The target is a putative pterin-4-alpha-carbinolamine dehydratase from Flavobacteriaceae.

Target sequence: MEKLSSKQIKDQMSSLEGWEFVNDGIETSFEFKNFKEAFTVMTRIAFECEAQNHHPEWSNVYNSLNIRLSTHDAKGVTEKDFTLARSIEKIIESE

Its binding site is a glutamate-rich surface made of strands, loops and part of a helix. The binder is an antibody Fv.

Starting design: VH: EVQLLESGGDLIQPGGSLRLSCAASGVTFRKYSNSWVRQAPGKGLEWVSIINRTGYTSYADSVKGRFTISRDNSKNTLYLQMHSLRAEDTAVYYCARLTKRFAMYVWGKGTTVTVSS VL: DIVMTQSPSFLSASVGDRVTITCRASQGITKNFAWYQQKPGKAPKLLIQAVSTLASGVPSRFSGSGSGTEFTLTISSLQPEDFATYYCQQASYPQGTFGQGTKVEIK

In silico complex, binder last:
Amino acid sequence: MEKLSSKQIKDQMSSLEGWEFVNDGIETSFEFKNFKEAFTVMTRIAFECEAQNHHPEWSNVYNSLNIRLSTHDAKGVTEKDFTLARSIEKIIESE
Amino acid sequence: EVQLLESGGDLIQPGGSLRLSCAASGVTFRKYSNSWVRQAPGKGLEWVSIINRTGYTSYADSVKGRFTISRDNSKNTLYLQMHSLRAEDTAVYYCARLTKRFAMYVWGKGTTVTVSS
Amino acid sequence: DIVMTQSPSFLSASVGDRVTITCRASQGITKNFAWYQQKPGKAPKLLIQAVSTLASGVPSRFSGSGSGTEFTLTISSLQPEDFATYYCQQASYPQGTFGQGTKVEIK
């Protein structure tokens, strides 16, 4: 899996609202009503991560979920990161 | 370019109801938090309500139980349903799209609600 | 509820003056803090978010600082277009309360 160029990242970011490119990764955050809702959504995301064989660097404190995606082997952002990001947003939309 | 346009402001009697709408273009409302802010004539800004990216809502104490914020993702439209209106609800109502840090980056032009006998 | 108190409420100044507006929170708040400018008949405009980060297109004469309960907006050399009302906001989710405003008028 090849690291995306700066131009490719800019293109993909323009269609992925609510995310930022930071330090060779893409990041976002979500706030839920409570911990139960945050954990439920994390569980749904976890099943999707397993299906795609691609996993986030993420943290959760109470109702707050922070997510960072990057591709370790490529030392940067690849198409795998954007594919998972789009799936995460779809999970949030279906709540 | 992002544009927000409010509508639904009117002259109404105390105890009445109104629904304000905010249509968005150039941005997908669901991807960001959104707020309503109001400004009474000659007064400062007052935060009214927020709906975040996951659909969770919160309200200022002054409007709790009377106002409901909602978002229709299929129409890319934000709403403020107002009930039991009072004279102190008289204001220009702005909708806003928030940044990741909850600052109000994009504002609509406002819609005027007047509550008077 | 966090109360935001601005000082001063009114400020009379001349073009070229250095202007400082202070905003105090009733309890400690996060870096989710913003400043807005509003001209008569217009919607507010974001000047600064995250305490000190200038919004796109905002001139460098504007700066923000502070932490905890006290925050400051500074205009290093006031320009004619800067005569307006300024609002601070604590934006610590889920609430977004504003200060009462500071009107900056021409002397």

Binder residues carry H: for the heavy chain or L: for the light chain, while target residues have no prefix. Numbering is sequential along each chain. All structures and binding outcomes here are computed, and none is measured.

## Round 1

Problem: What follows from isoleucine in place of H:Gly26, valine in place of H:Tyr32 and tyrosine in place of H:Phe102? H:Gly26 grazes target Glu17, H:Tyr32 rests against it, and H:Phe102 lies against Glu31.

Solution: Predicted affinity is about level, and the edits are not kept. H:Val32 still meets Glu17, H:Ile26 makes no lasting contact, and H:Tyr102 only brushes Glu31. H:Arg97 gains a salt bridge to Glu17, perhaps offsetting H:Lys31's lost contacts with Glu17 and Glu89.

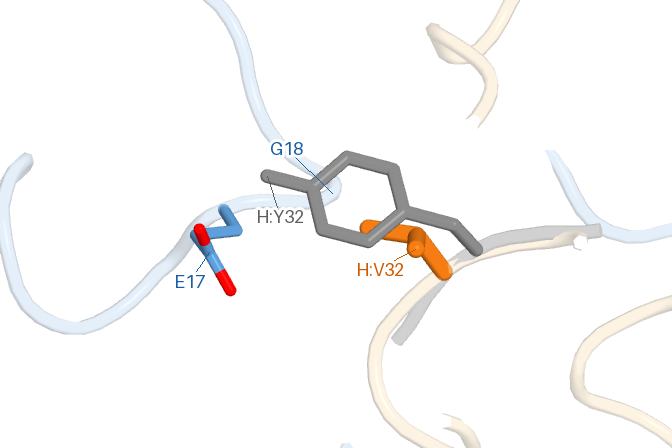
Valine (orange) in place of H:Tyr32 (gray), with target Glu17 and Gly18 (blue). Throughout, dashed lines are the polar contacts of just the one model drawn; only those that persist from model to model count as bonds in the text.

## Round 2

Problem: H:Arg53 hydrogen-bonds to target Thr28 and the Ser29 backbone, leans on Phe30 and pairs with Glu89. H:Lys100 skims Glu20, Glu27 and Ser29, and H:Phe102 meets Glu31. What about phenylalanine in place of H:Arg53, aspartate in place of H:Lys100 and methionine in place of H:Phe102?

Solution: The modelled interaction gets much weaker, with no reliable placement of the binder. Removing two positive charges and adding a negative one probably suits this acidic site poorly, though no edit can be singled out.

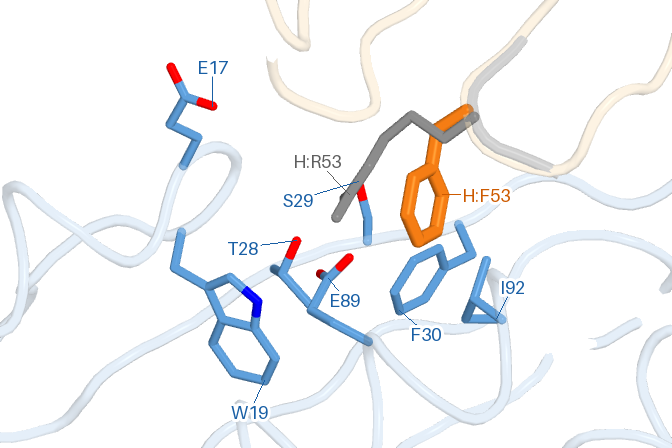
Phenylalanine in place of H:Arg53, overlaid on the earlier pose near target Thr28, Phe30 and Glu89.

## Round 3

Problem: How does the design fare with aspartate in place of H:Gly26, alanine in place of H:Arg30 and asparagine in place of H:Gly55? H:Arg30 forms salt bridges with target Glu89 and Glu93, H:Gly26 grazes Glu17, and H:Gly55 has no regular partner.

Solution: Predicted affinity falls sharply, and the binder's position is uncertain. Losing the arginine's salt bridges is a plausible cause, but either glycine edit may contribute.

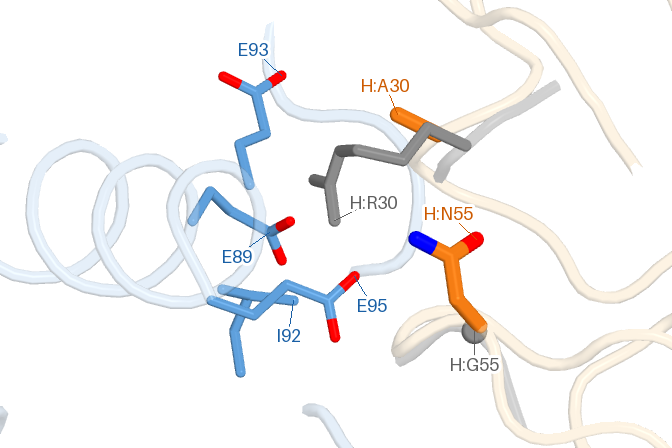
Alanine in place of H:Arg30 and asparagine in place of H:Gly55, overlaid on the earlier pose near target Glu89 and Glu93.

## Round 4

Problem: H:Phe102, in CDR-H3, lies against target Glu31. What does arginine in place of H:Phe102 do?

Solution: It is predicted to impair binding, and no dependable complex emerges. Although arginine could pair with glutamate, this spot seems to prefer a ring against the side chain.

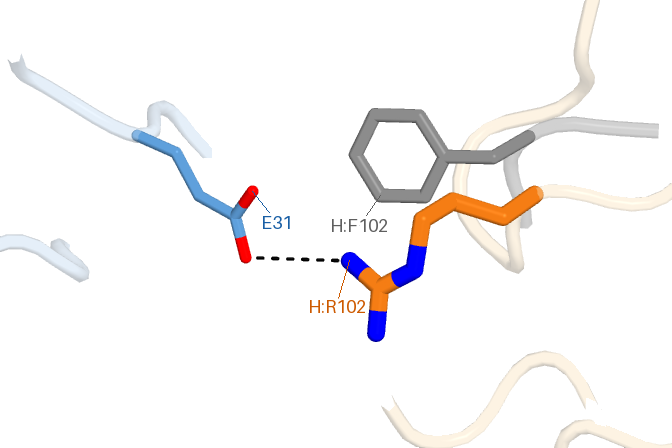
Arginine in place of H:Phe102, with target Glu31.

## Round 5

Problem: What happens with lysine in place of H:Arg30, the CDR-H1 residue bridging target Glu89 and Glu93?

Solution: The variant is inferior by the score, and its contacts cannot be assigned reliably. Since the charge is unchanged, arginine's reach and broad hydrogen-bonding tip probably matter.

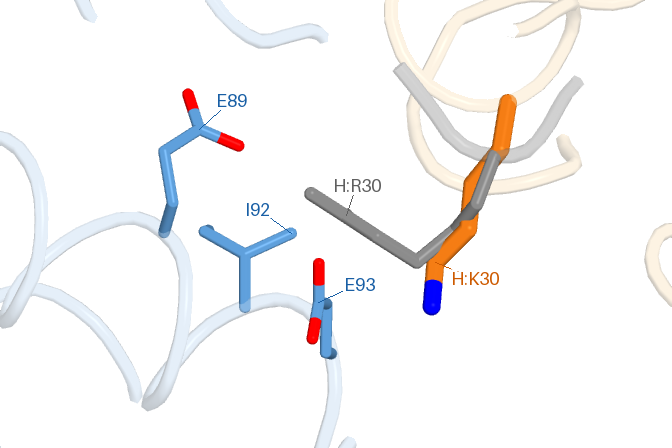
Lysine in place of H:Arg30, with target Glu89, Ile92 and Glu93.

## Round 6

Problem: H:Ser33 has no lasting target contact, while H:Asn52 hydrogen-bonds to the Glu31 backbone. What comes of asparagine in place of H:Ser33 and histidine in place of H:Asn52?

Solution: Predicted affinity rises greatly, making this the best design so far. H:Asn33 hydrogen-bonds to Glu31, and H:His52 and H:Thr54 press against that residue, while L:Tyr93 lets go of it. A closer fit around Glu31 likely explains the pair's gain.

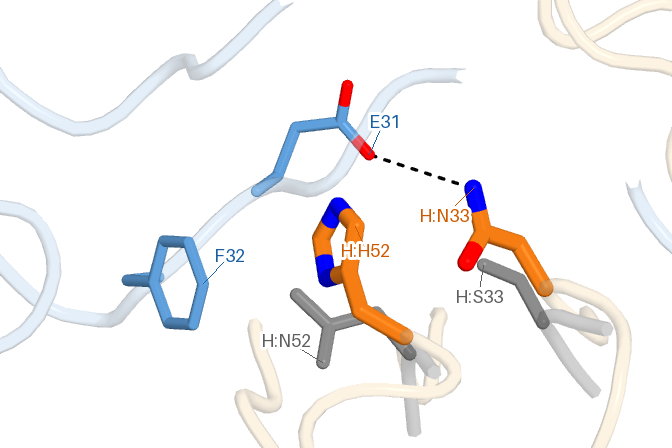
Histidine in place of H:Asn52 and asparagine in place of H:Ser33, with target Glu31 and Phe32.

## Round 7

Problem: What about tyrosine in place of both H:Arg30 and H:Lys31? The arginine now pairs with target Glu93, and the lysine touches Glu17 and pairs with Glu89.

Solution: The modelled interaction gets far weaker, leaving no trustworthy arrangement. Neutral rings cannot form salt bridges to the helix glutamates, which is the likely cost.

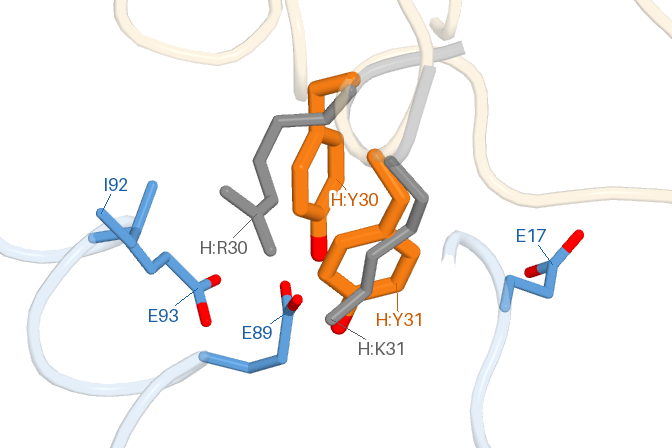
Tyrosines in place of H:Arg30 and H:Lys31, overlaid on the earlier pose near target Glu17, Glu89 and Glu93.

## Round 8

Problem: H:Tyr32 covers target Glu17 and Gly18. H:Thr54 nestles against Phe30, Glu31 and Phe32 and hydrogen-bonds to the Glu31 backbone. How do arginine in place of H:Tyr32 and isoleucine in place of H:Thr54 fare?

Solution: Together they are predicted to impair binding severely, and the geometry is unresolved. Isoleucine adds bulk and lacks a hydroxyl, so it may fit poorly, but the arginine could also be responsible.

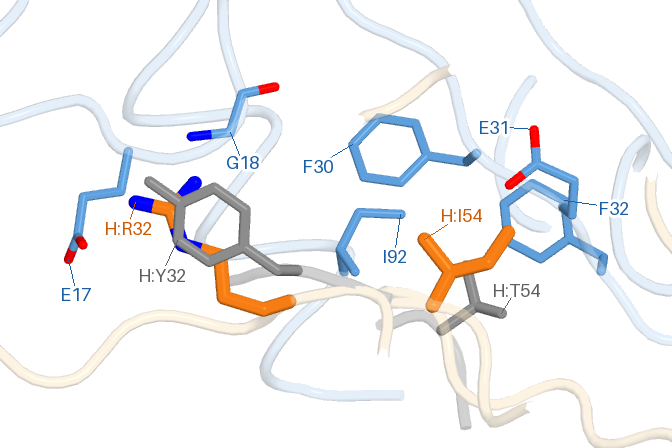
Isoleucine in place of H:Thr54 and arginine in place of H:Tyr32, overlaid on the earlier pose near target Glu17, Phe30 and Glu31.

## Round 9

Problem: What results from lysine in place of H:Thr28 and glutamine in place of H:Lys100? H:Thr28 hydrogen-bonds to target Glu17 through backbone and side chain, while H:Lys100 pairs with Glu27 and touches Ser29.

Solution: Predicted affinity hardly moves, so neither edit is kept. H:Lys28 only grazes Glu17, whereas H:Gln100 hydrogen-bonds to the Gly18 and Glu27 backbones and contacts Glu20 and Thr28. A loss and a gain may cancel.

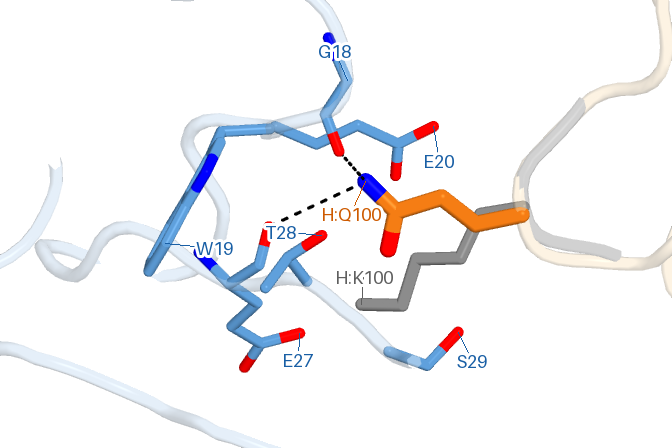
Glutamine in place of H:Lys100, with target Gly18, Glu20, Glu27 and Thr28.

## Round 10

Problem: What is the effect of leucine in place of H:Phe29, serine in place of H:Gly55 and asparagine in place of H:Ser58? None of the old residues consistently touches the target.

Solution: The variant is superior by the score and becomes the best design so far. The new residues make no lasting target contact either, so contacts do not explain the gain. An effect on loop shape is possible.

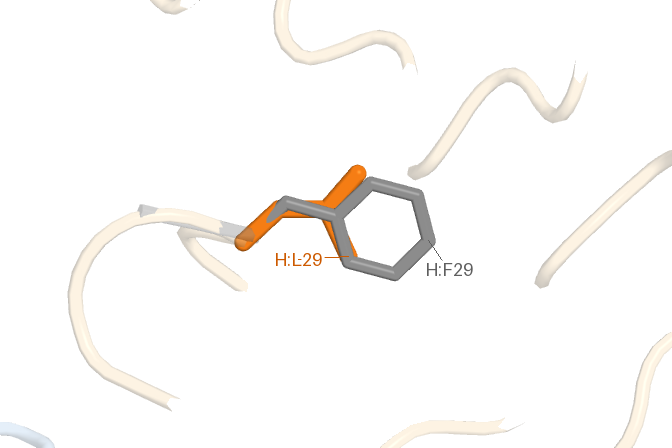
Leucine in place of H:Phe29, with no target residue near enough to show.

## Round 11

Problem: H:Thr28 hydrogen-bonds to target Glu17. What does glycine in place of H:Thr28 do?

Solution: Predicted affinity falls. Glycine loses hold of Glu17, and H:Lys31 loses its bridge to Glu89. New contacts from H:Val27 to Glu17 and H:Lys100 to target Thr28 apparently do not make up for those bonds.

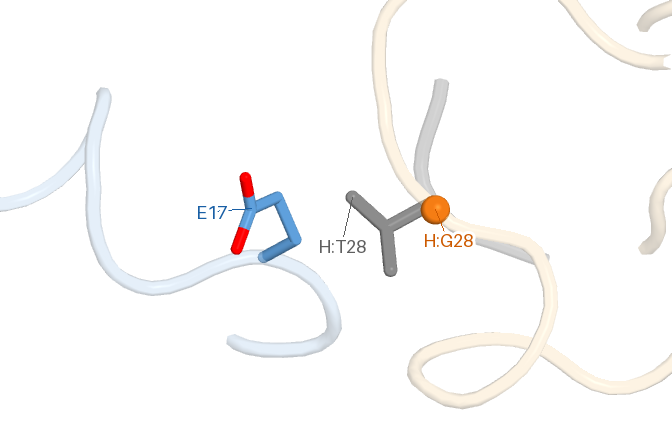
Glycine in place of H:Thr28, with target Glu17.

## Round 12

Problem: H:Tyr56 rests on target Phe32 and Lys33, H:Phe102 meets Glu31, and L:Tyr93 skims Asn63. What about methionine in place of H:Tyr56, leucine in place of H:Phe102 and phenylalanine in place of L:Tyr93?

Solution: This variant is far inferior by the score. H:Met56 contacts Glu31, Phe32 and Lys33, and L:Phe93 contacts Tyr62 and Asn63, but H:Leu102 scarcely reaches Glu31. Losing two heavy-chain rings may outweigh the added contacts, though the edits cannot be separated.

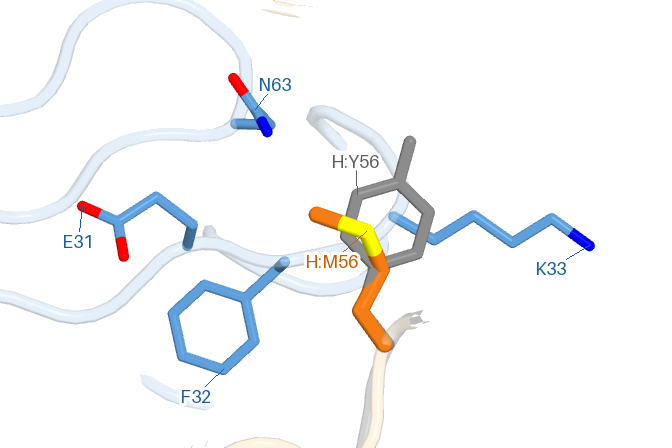
Methionine in place of H:Tyr56, with target Glu31, Phe32, Lys33 and Asn63.

## Round 13

Problem: How do tyrosine in place of H:Thr28 and glutamine in place of H:Arg53 fare? The threonine bonds to target Glu17, and the arginine engages Thr28, Ser29, Phe30 and Glu89.

Solution: Predicted affinity falls steeply. H:Tyr28 finds no stable partner. H:Gln53 touches Phe30 and Ile92 and hydrogen-bonds to Glu89, but neither it nor H:Lys31 forms a salt bridge there. Losses at loop, strand and helix probably add up.

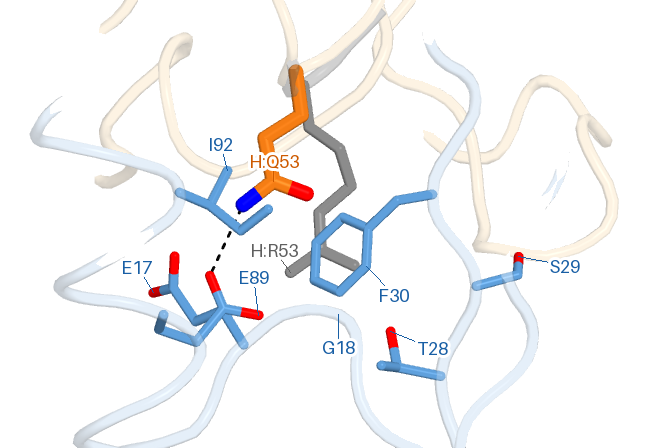
Glutamine in place of H:Arg53, with target Phe30, Glu89 and Ile92.

## Round 14

Problem: H:Lys100, in CDR-H3, forms a salt bridge with target Glu27. What happens with isoleucine in place of H:Lys100?

Solution: The modelled interaction gets stronger, and this becomes the best design so far. H:Ile100 lies against Glu20, Glu27 and Thr28, and its backbone hydrogen-bonds to Glu20 and Ser29. H:Arg101 takes over the Glu27 bridge, and H:Arg53 trades its bond to the Ser29 backbone for one to Gly18. The loop seems to gain a snugger fit while retaining a charge pair.

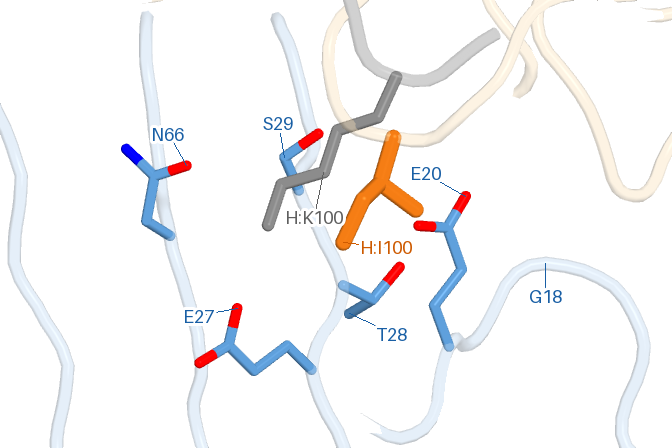
Isoleucine in place of H:Lys100, with target Glu20, Glu27, Thr28 and Ser29.

## Round 15

Problem: What about leucine in place of H:Ile100, which engages target Glu20, Glu27, Thr28 and Ser29?

Solution: Predicted binding is about the same, and isoleucine stays. Leucine still contacts Glu20 and Thr28. H:Arg101 loses its Glu27 bridge, while H:Arg53 regains its Ser29 backbone bond. Either branched side chain appears to fit.

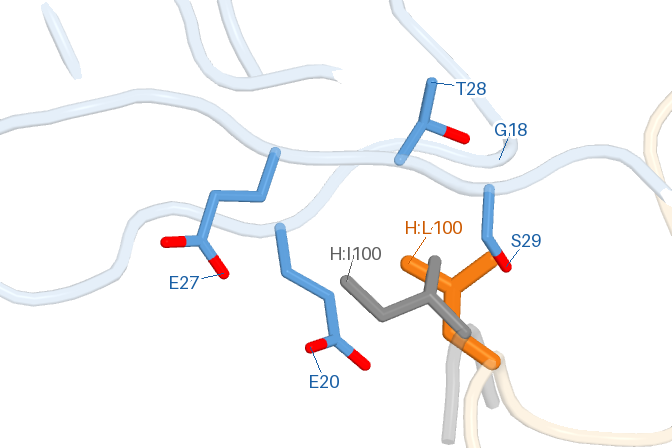
Leucine in place of H:Ile100, with target Glu20, Glu27 and Thr28.

## What the predictions favor

The overall best design combines the edits of rounds 6, 10 and 14, and its predicted affinity is far above that of the start.

Final design: VH: EVQLLESGGDLIQPGGSLRLSCAASGVTLRKYNNSWVRQAPGKGLEWVSIIHRTSYTNYADSVKGRFTISRDNSKNTLYLQMHSLRAEDTAVYYCARLTIRFAMYVWGKGTTVTVSS VL: DIVMTQSPSFLSASVGDRVTITCRASQGITKNFAWYQQKPGKAPKLLIQAVSTLASGVPSRFSGSGSGTEFTLTISSLQPEDFATYYCQQASYPQGTFGQGTKVEIK

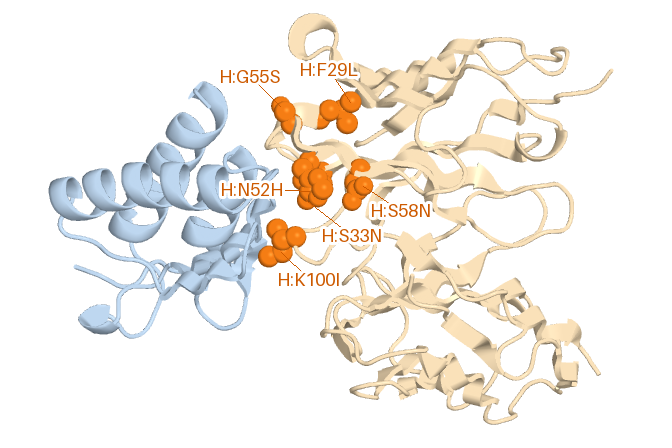
The final complex, with the target pale blue, the binder pale orange and side chains that differ from the start as orange spheres.

The predictions favor positive side chains at H:30, H:31 and H:53, facing target Glu89 and Glu93, with arginine preferred to lysine at H:30. Threonine at H:28 supplies hydrogen bonds to Glu17. Around target Phe30 to Lys33, they favor H:Asn33 and H:His52 as a pair, alongside H:Thr54 and aromatic rings at H:56 and H:102, although H:54 and H:56 are tested only in combinations. At H:100, isoleucine or leucine suits the strand surface.

They argue against stripping positive charge from the helix-facing residues, placing glycine at H:28, or assuming that every target glutamate needs an opposite charge: phenylalanine outperforms arginine at H:102, and isoleucine outperforms lysine at H:100.